Biochemist: Which surface of the target does this minibinder cover? The target is adenylosuccinate synthetase from an uncultured Dialister species, possibly just one domain.

Target sequence: MRYAGYVSGIDYMAITRLDILDKLKTLKICVGYQYKGELLKEFPASLKVLAEVEPVYEEFEGWETDISGVRSYDELPVNARRYVERLSEVSGIKIGIVSVGPRRDQTIILHEMF

Starting binder: RRDLIELLFELQELQERGDFREARRLRREARPYYRVRPEVLTVDENGRPPSNVWVVRPPPGASQ

The predicted pose of the binder on its target:
Amino acid sequence: MRYAGYVSGIDYMAITRLDILDKLKTLKICVGYQYKGELLKEFPASLKVLAEVEPVYEEFEGWETDISGVRSYDELPVNARRYVERLSEVSGIKIGIVSVGPRRDQTIILHEMF
Amino acid sequence: RRDLIELLFELQELQERGDFREARRLRREARPYYRVRPEVLTVDENGRPPSNVWVVRPPPGASQ
Repeated sequence: MRYAGYVSGIDYMAITRLDILDKLKTLKICVGYQYKGELLKEFPASLKVLAEVEPVYEEFEGWETDISGVRSYDELPVNARRYVERLSEVSGIKIGIVSVGPRRDQTIILHEMF
Repeated sequence: RRDLIELLFELQELQERGDFREARRLRREARPYYRVRPEVLTVDENGRPPSNVWVVRPPPGASQ
């Protein structure tokens, strides 16, 4: 994963319905691919290498609470913020939107993209 | 101007029911306004990518 903040036309990450993860005890983020004892940080380009890699995951504690009433980023449980921030870190893409439910008032906007 | 939040929820619903062809079609139709792709580097506890994480590139001049 690469940080790409200097690219013309900035990408943002949007997470819809973060609340669907409320009940999970653990969550996983793919942080790389192990190939013959070496950790590769990018998806392999070679089909031969791809056939031999194993994804490497980081495990995170879930938050196991109902977040559908949260209306600002700082109101999220610490474990939810940690998960979201690690997604951003691994991908190199800033978080722009986090929603905690299907309604528009359940959408937290961190960077306006409109 | 296309409503990004409505687009993302529609895409999520399509992917949750397995209608990947329609989700790709909707993303293609939205390209003049937003370039949207699913983020595939995350997985749930079952090893499946969640259908709720997206990478969005807004059009030039929309980020104000």

Structural biologist: It covers an exposed strand, target residues Tyr12 to Thr16, and the surface on either side. The binder's second strand pairs with it, its first helix lies between the target's Arg17 and Phe114, and a long loop reaches target Lys28 and Cys30. Every structure and binding outcome here is predicted, and none is measured.

Biochemist: Each round modifies the best design so far, the template. What does arginine in place of Val56 do?

Structural biologist: Computed binding goes down sharply. In the second strand, valine makes backbone hydrogen bonds with target Tyr12 and rests against target Met113. The variant has no reliable pose, but a long, charged side chain probably suits that greasy spot badly.

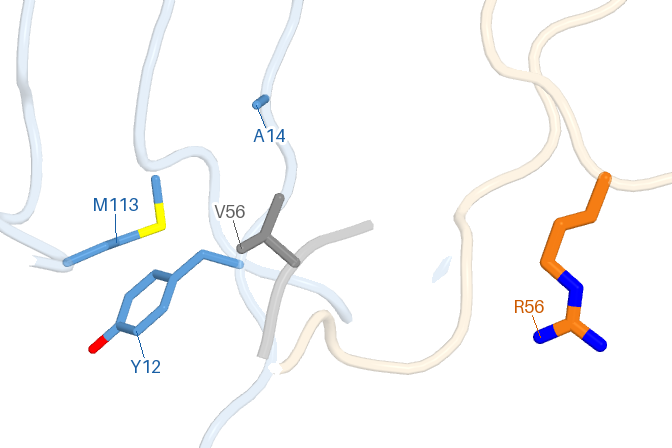
Arginine in place of Val56, overlaid on the earlier pose near target Tyr12, Ala14 and Met113, with the old side chain gray, the new orange and target residues blue. In every panel, a dashed line is a polar contact in that particular model; the text follows the consensus of the predictions, so the two can differ.

Biochemist: And phenylalanine in place of Leu8, in the first helix?

Structural biologist: That is a much poorer predicted binder. Leucine sits against target Thr16, and with phenylalanine the binder cannot be placed with confidence. Both are hydrophobic, so I suspect the rigid ring does not fit.

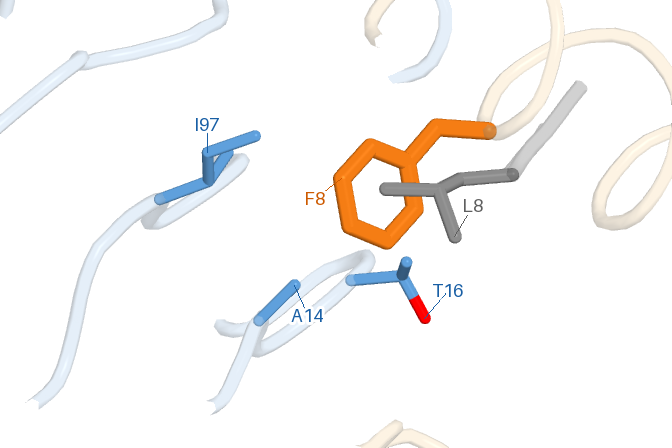
Phenylalanine in place of Leu8, near target Ala14, Thr16 and Ile97.

Biochemist: Glutamine in place of Arg1?

Structural biologist: Computed binding hardly moves. Neither residue holds a lasting contact with the target from this end of the chain. We keep the starting design.

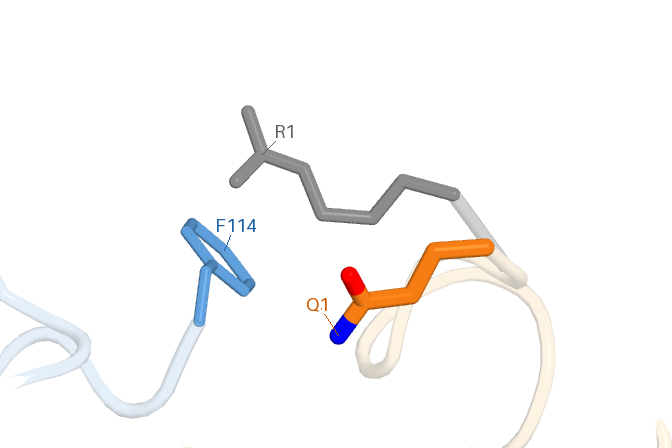
Glutamine in place of Arg1, with target Phe114.

Biochemist: What about leucine in place of Glu39 together with isoleucine in place of Pro58?

Structural biologist: Computed binding goes up, and this becomes the template. Glu39 only grazes target Met13, whereas leucine nestles against it, a natural hydrophobic pairing. Ile58 gives up proline's contacts with target Tyr12 and Met113 and just brushes target Ile10, while binder Arg57 loses its hydrogen bond to the backbone of target Gly9. This round alone cannot apportion the gain.

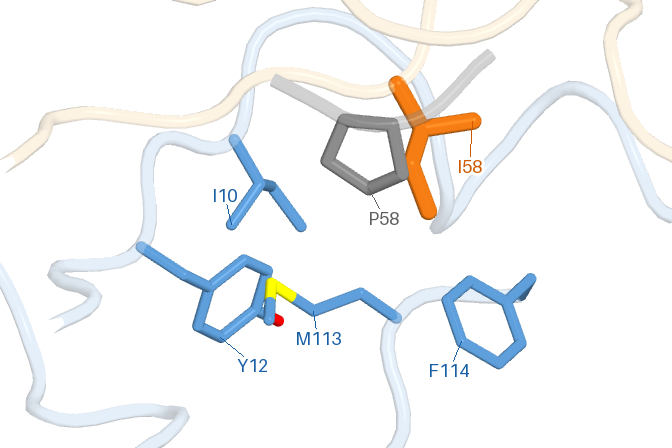
Isoleucine in place of Pro58, near target Ile10, Tyr12 and Met113.

Biochemist: Leucine in place of Ser63, in the tail?

Structural biologist: It is about as good a predicted binder as the template. Leucine reaches target Met113 where serine has no stable partner, but a contact from a presumably mobile tail may be worth little.

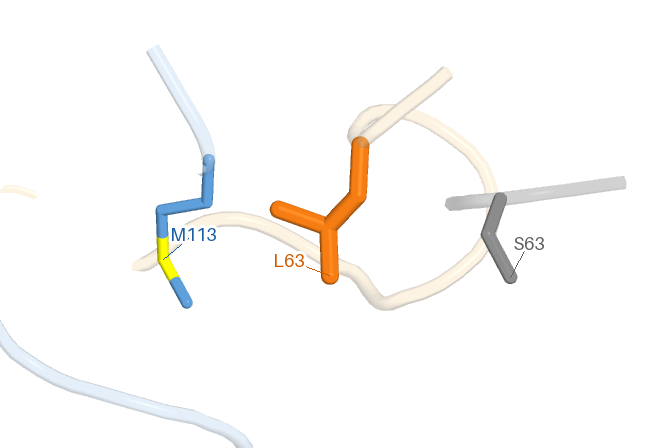
Leucine in place of Ser63 beside target Met113, with the old binder overlaid on the new pose.

Biochemist: How does phenylalanine in place of Leu4 fare?

Structural biologist: Computed binding goes down. The ring keeps leucine's contact with target Ile97 and adds target Phe114. However, binder Glu6 loses its salt bridge to target Arg104, and binder Trp54 comes away from target Ala14. The extra bulk may nudge the helix out of position.

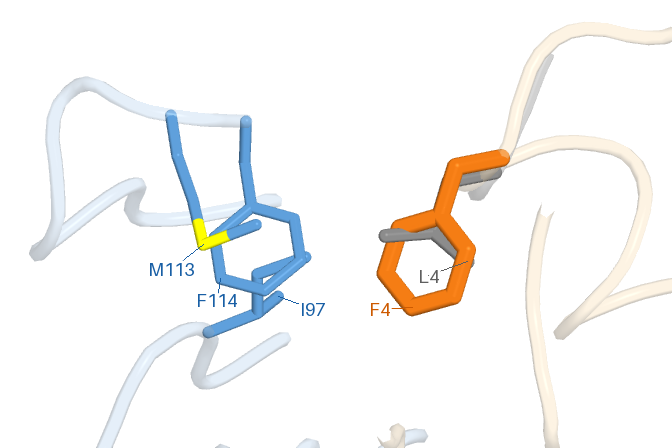
Phenylalanine in place of Leu4, near target Ile97, Met113 and Phe114.

Biochemist: Arginine in place of Asn52, just before the second strand?

Structural biologist: Computed binding is essentially unchanged. Asparagine's side-chain hydrogen bonds to the backbone of target Thr16 and Arg17 disappear. Arginine still bonds to Thr16 through its own backbone and still leans on target Ile20, which seems to be enough.

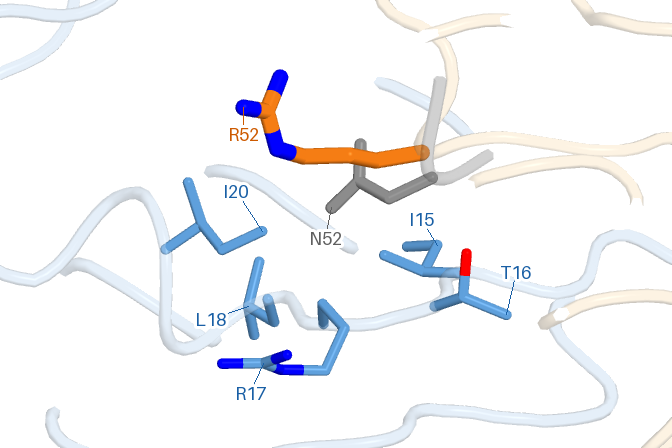
Arginine in place of Asn52, near target Thr16, Arg17 and Ile20.

Biochemist: Glycine in place of Arg37, in the first strand?

Structural biologist: The variant is a far poorer predicted binder. Arginine's salt bridge to target Asp11 goes, and glycine offers the target nothing. A new backbone hydrogen bond between binder Ile58 and target Ile10 does not compensate. Glycine's flexibility may also loosen the strand.

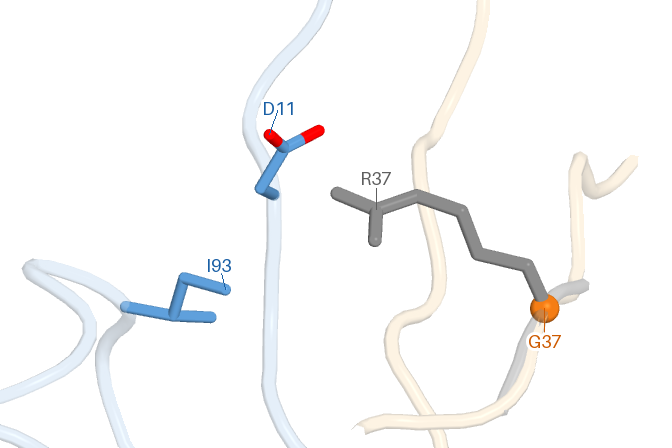
Glycine in place of Arg37, near target Asp11 and Ile93.

Biochemist: Lysine in place of Leu41, in the long loop?

Structural biologist: Computed binding holds steady. Leucine pairs its backbone with target Cys30 and lies against target Val90 and Ser91, while lysine only skims that area. Binder Thr42 and Val43 pick up contacts with Cys30, so the loop appears able to compensate.

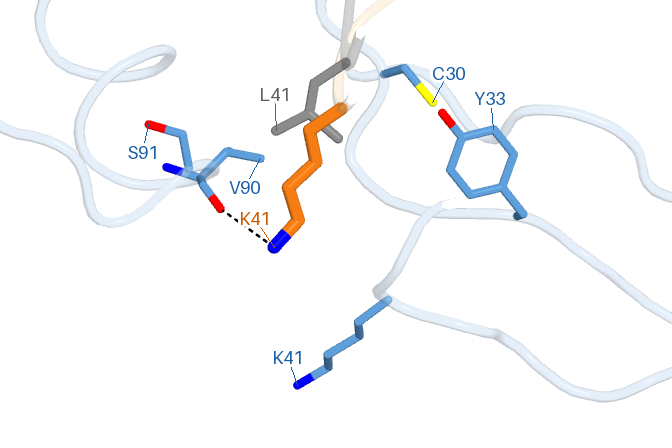
Lysine in place of Leu41, near target Cys30, Tyr33, Val90 and Ser91.

Biochemist: Isoleucine in place of Leu39?

Structural biologist: It is neither a better nor a poorer predicted binder. The contact with target Met13 is lost and the loop resettles: binder Leu41 trades target Val90 and Ser91 for Leu87, and binder Thr42 and Val43 hydrogen-bond to target Lys28. The Glu6 salt bridge goes too. Touching Met13 from here looks dispensable, though we keep leucine.

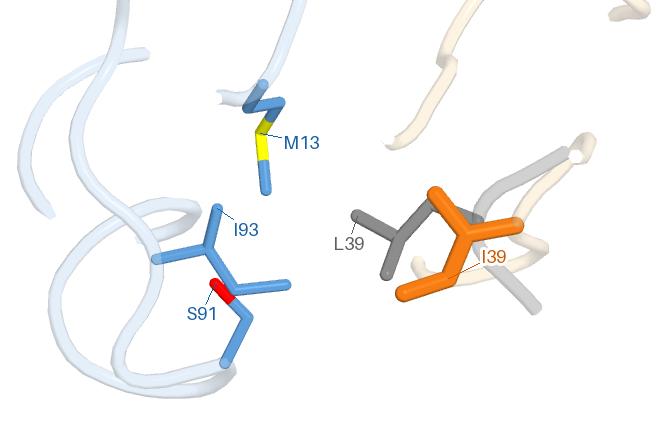
Isoleucine in place of Leu39, near target Met13, Ser91 and Ile93.

Biochemist: Isoleucine in place of Pro50, further along that loop?

Structural biologist: Computed binding goes up substantially, giving a new template. Proline has no consistent partner, but isoleucine settles on target Leu21. Binder Leu41 shifts from target Val90 to Leu87, and binder Thr42 gains target Leu27 and a hydrogen bond to Tyr83. Binder Leu8 and Phe9 lose touch with target Thr16 and Arg17, respectively. I infer that covering the hydrophobic Leu21 anchors the loop.

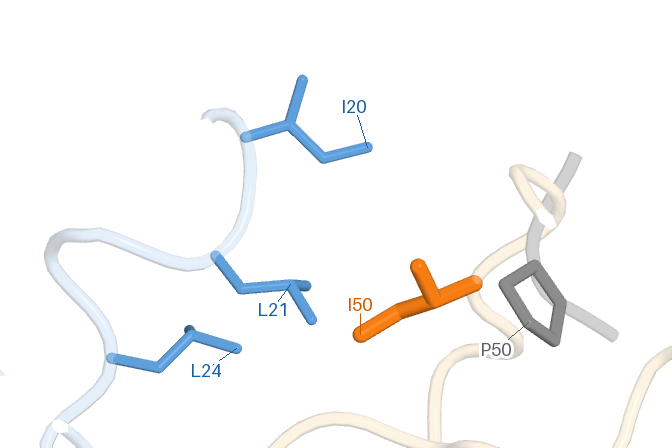
Isoleucine in place of Pro50, near target Ile20, Leu21 and Leu24.

Biochemist: Now aspartate in place of Glu6, with leucine in place of Ser63?

Structural biologist: Together they leave computed binding about level. Aspartate forms a salt bridge with target Arg104, which glutamate scarcely reaches in this template, and Leu63 now finds target Tyr3 and Ser8. The added contacts bring no evident benefit, so neither substitution is kept.

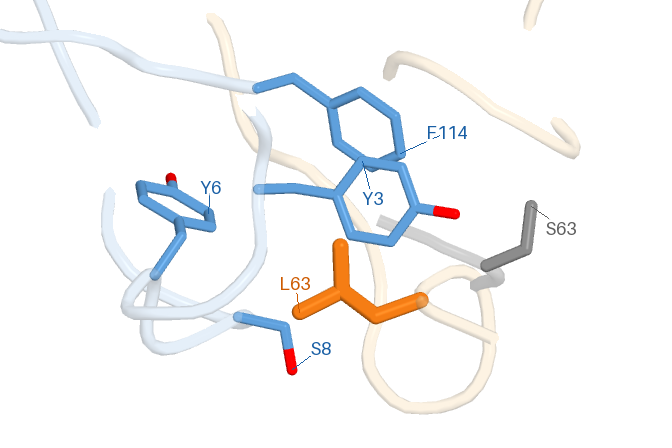
Leucine in place of Ser63, near target Tyr3, Tyr6 and Ser8.

Biochemist: Arginine in place of Gln12, in the first helix?

Structural biologist: This one is a poorer predicted binder. Glutamine hydrogen-bonds to target Thr16. Arginine gives that up and lies against target Ile20 and Arg17, bringing positive charges close together. Repulsion and the lost bond probably both count, and binder Thr42 also leaves target Leu27.

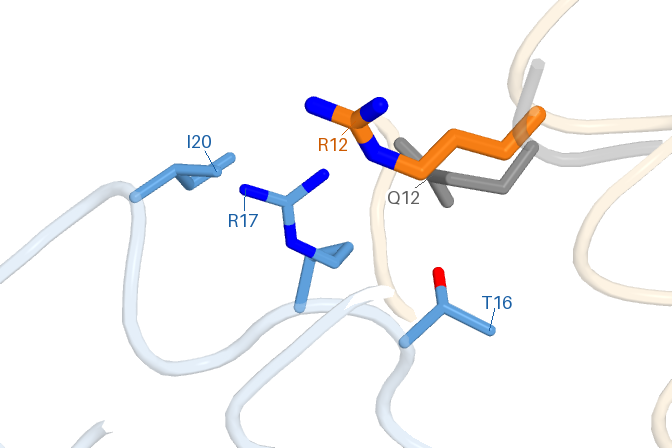
Arginine in place of Gln12, near target Thr16, Arg17 and Ile20.

Biochemist: What happens with proline in place of Ile58, restoring the original residue?

Structural biologist: Computed binding goes down. In this template, isoleucine touches target Tyr6 and makes a backbone hydrogen bond with target Gly9. Proline, which has no backbone NH to donate, loses both and only brushes target Ile10 and Met113. So Ile58 helps in its own right here, and it stays.

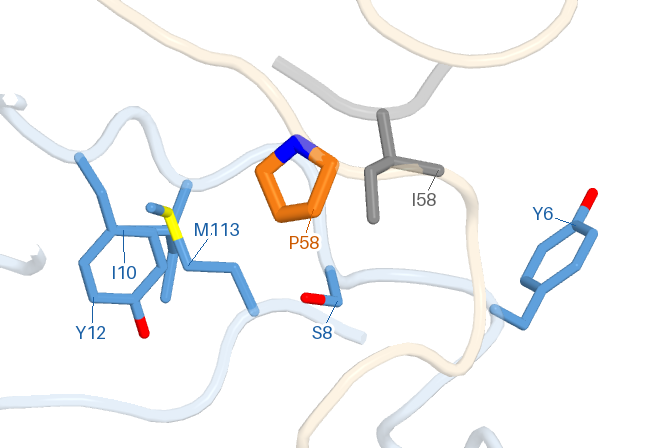
Proline in place of Ile58, near target Tyr6, Ile10 and Met113.

Biochemist: Isoleucine in place of Phe9, in the first helix?

Structural biologist: That makes a better predicted binder, and we carry it forward. Phenylalanine lies against target Ser99, Pro102 and Arg103, whereas isoleucine rests on Arg104. Along the helix, binder Ile5 gains target Ile109, Leu8 gains target Ala14, and Gln12 gains target Arg17. The smaller side chain may let the helix seat more snugly, despite some contacts lost at binder Asn52 and Pro60.

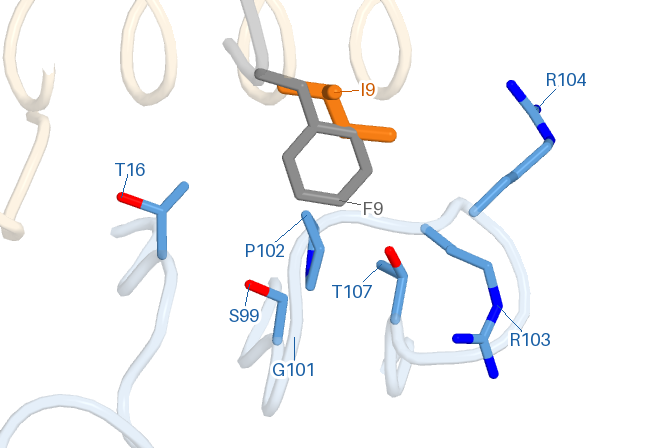
Isoleucine in place of Phe9, near target Ser99, Pro102, Arg103 and Arg104.

Biochemist: Histidine in place of Arg1?

Structural biologist: There is no real change in computed binding. Like arginine and glutamine, histidine finds no regular partner on the target.

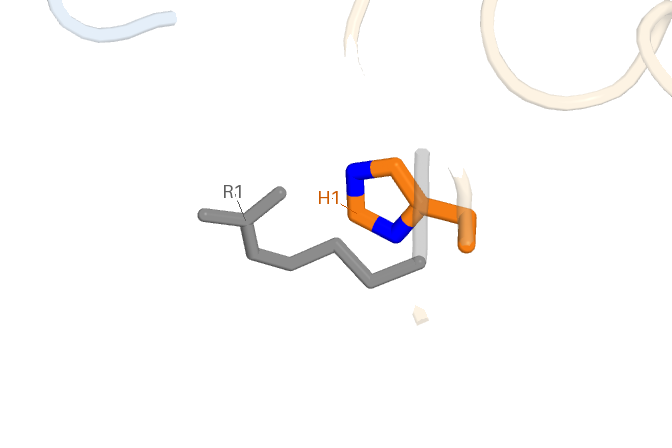
Histidine in place of Arg1, with no target residue close enough to draw.

Biochemist: Glycine in place of Pro59, after the second strand?

Structural biologist: Computed binding stays much the same. Proline's glancing contact with target Ser8 goes, as does the hydrogen bond from binder Arg57 to target Gly9. Neither seems essential, and the template stands.

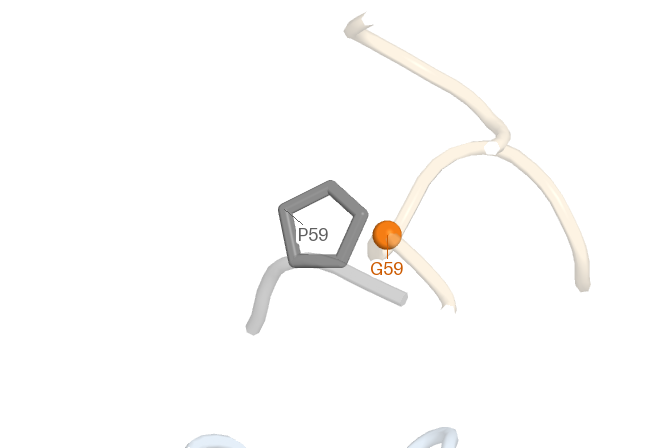
Glycine in place of Pro59, with no target residue near enough to show.

Biochemist: And alanine in place of Ile9 with serine in place of Asn52?

Structural biologist: Computed binding goes down steeply. Alanine loses target Arg104 and hardly reaches Pro102. Serine keeps the backbone's bonds to target Thr16 but loses the side-chain bond and the contact with target Ile20. Binder Thr42, Asp44 and Arg57 also shed contacts. Both substitutions shrink side chains and may leave gaps, but I cannot separate their effects.

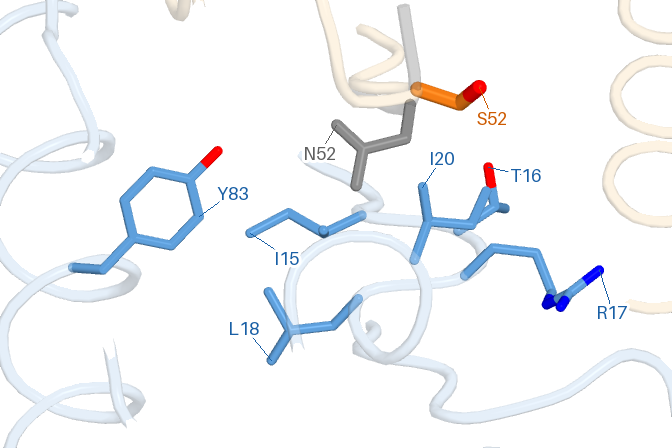
Serine in place of Asn52, near target Thr16, Arg17 and Ile20.

Biochemist: Which design comes out best overall?

Structural biologist: The template carrying Ile9, Leu39, Ile50 and Ile58. It is a far better predicted binder than the start, with a confidently modelled interface.

Its sequence: RRDLIELLIELQELQERGDFREARRLRREARPYYRVRPLVLTVDENGRPISNVWVVRIPPGASQ

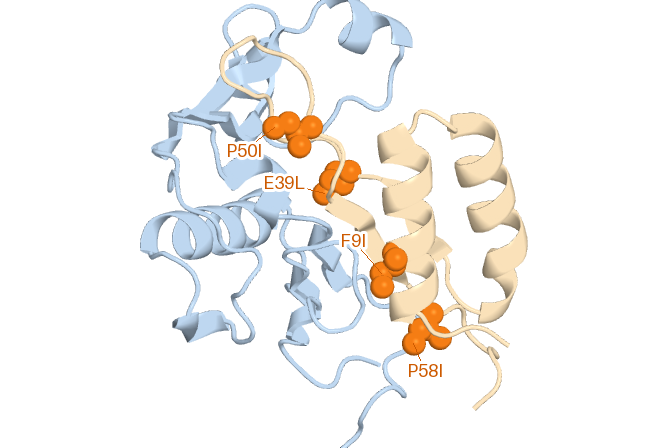
The whole final complex, with the target pale blue, the binder pale orange and side chains that differ from the start as orange spheres.

Biochemist: So what does this target want from a binder?

Structural biologist: The predictions favor backbone pairing along the target's Tyr12, Ala14 and Thr16, supplied by binder residues 56, 54 and 52, with the long loop pairing with target Lys28 and Cys30. Around that, they favor medium-sized aliphatic side chains: isoleucine at binder position 50 over target Leu21, isoleucine at 9 and 58, leucine at 4 and 8, and valine at 56.

Among the binder's polar residues, they favor Gln12 bonding to target Thr16 and an arginine facing target Asp11. Arg37 is worth keeping, although Arg57 supplies that salt bridge in the best design. Binder Asp3 and Glu6 complement target Arg104, and Glu16 complements target Arg17.

They disfavor phenylalanine at binder positions 4, 8 and 9, arginine at 12 or 56, glycine at 37, proline at 58, and shrinking 9 and 52 together. Positions 1, 41, 59 and 63 tolerate the substitutions tried, and extra contacts from the tail bring no predicted gain.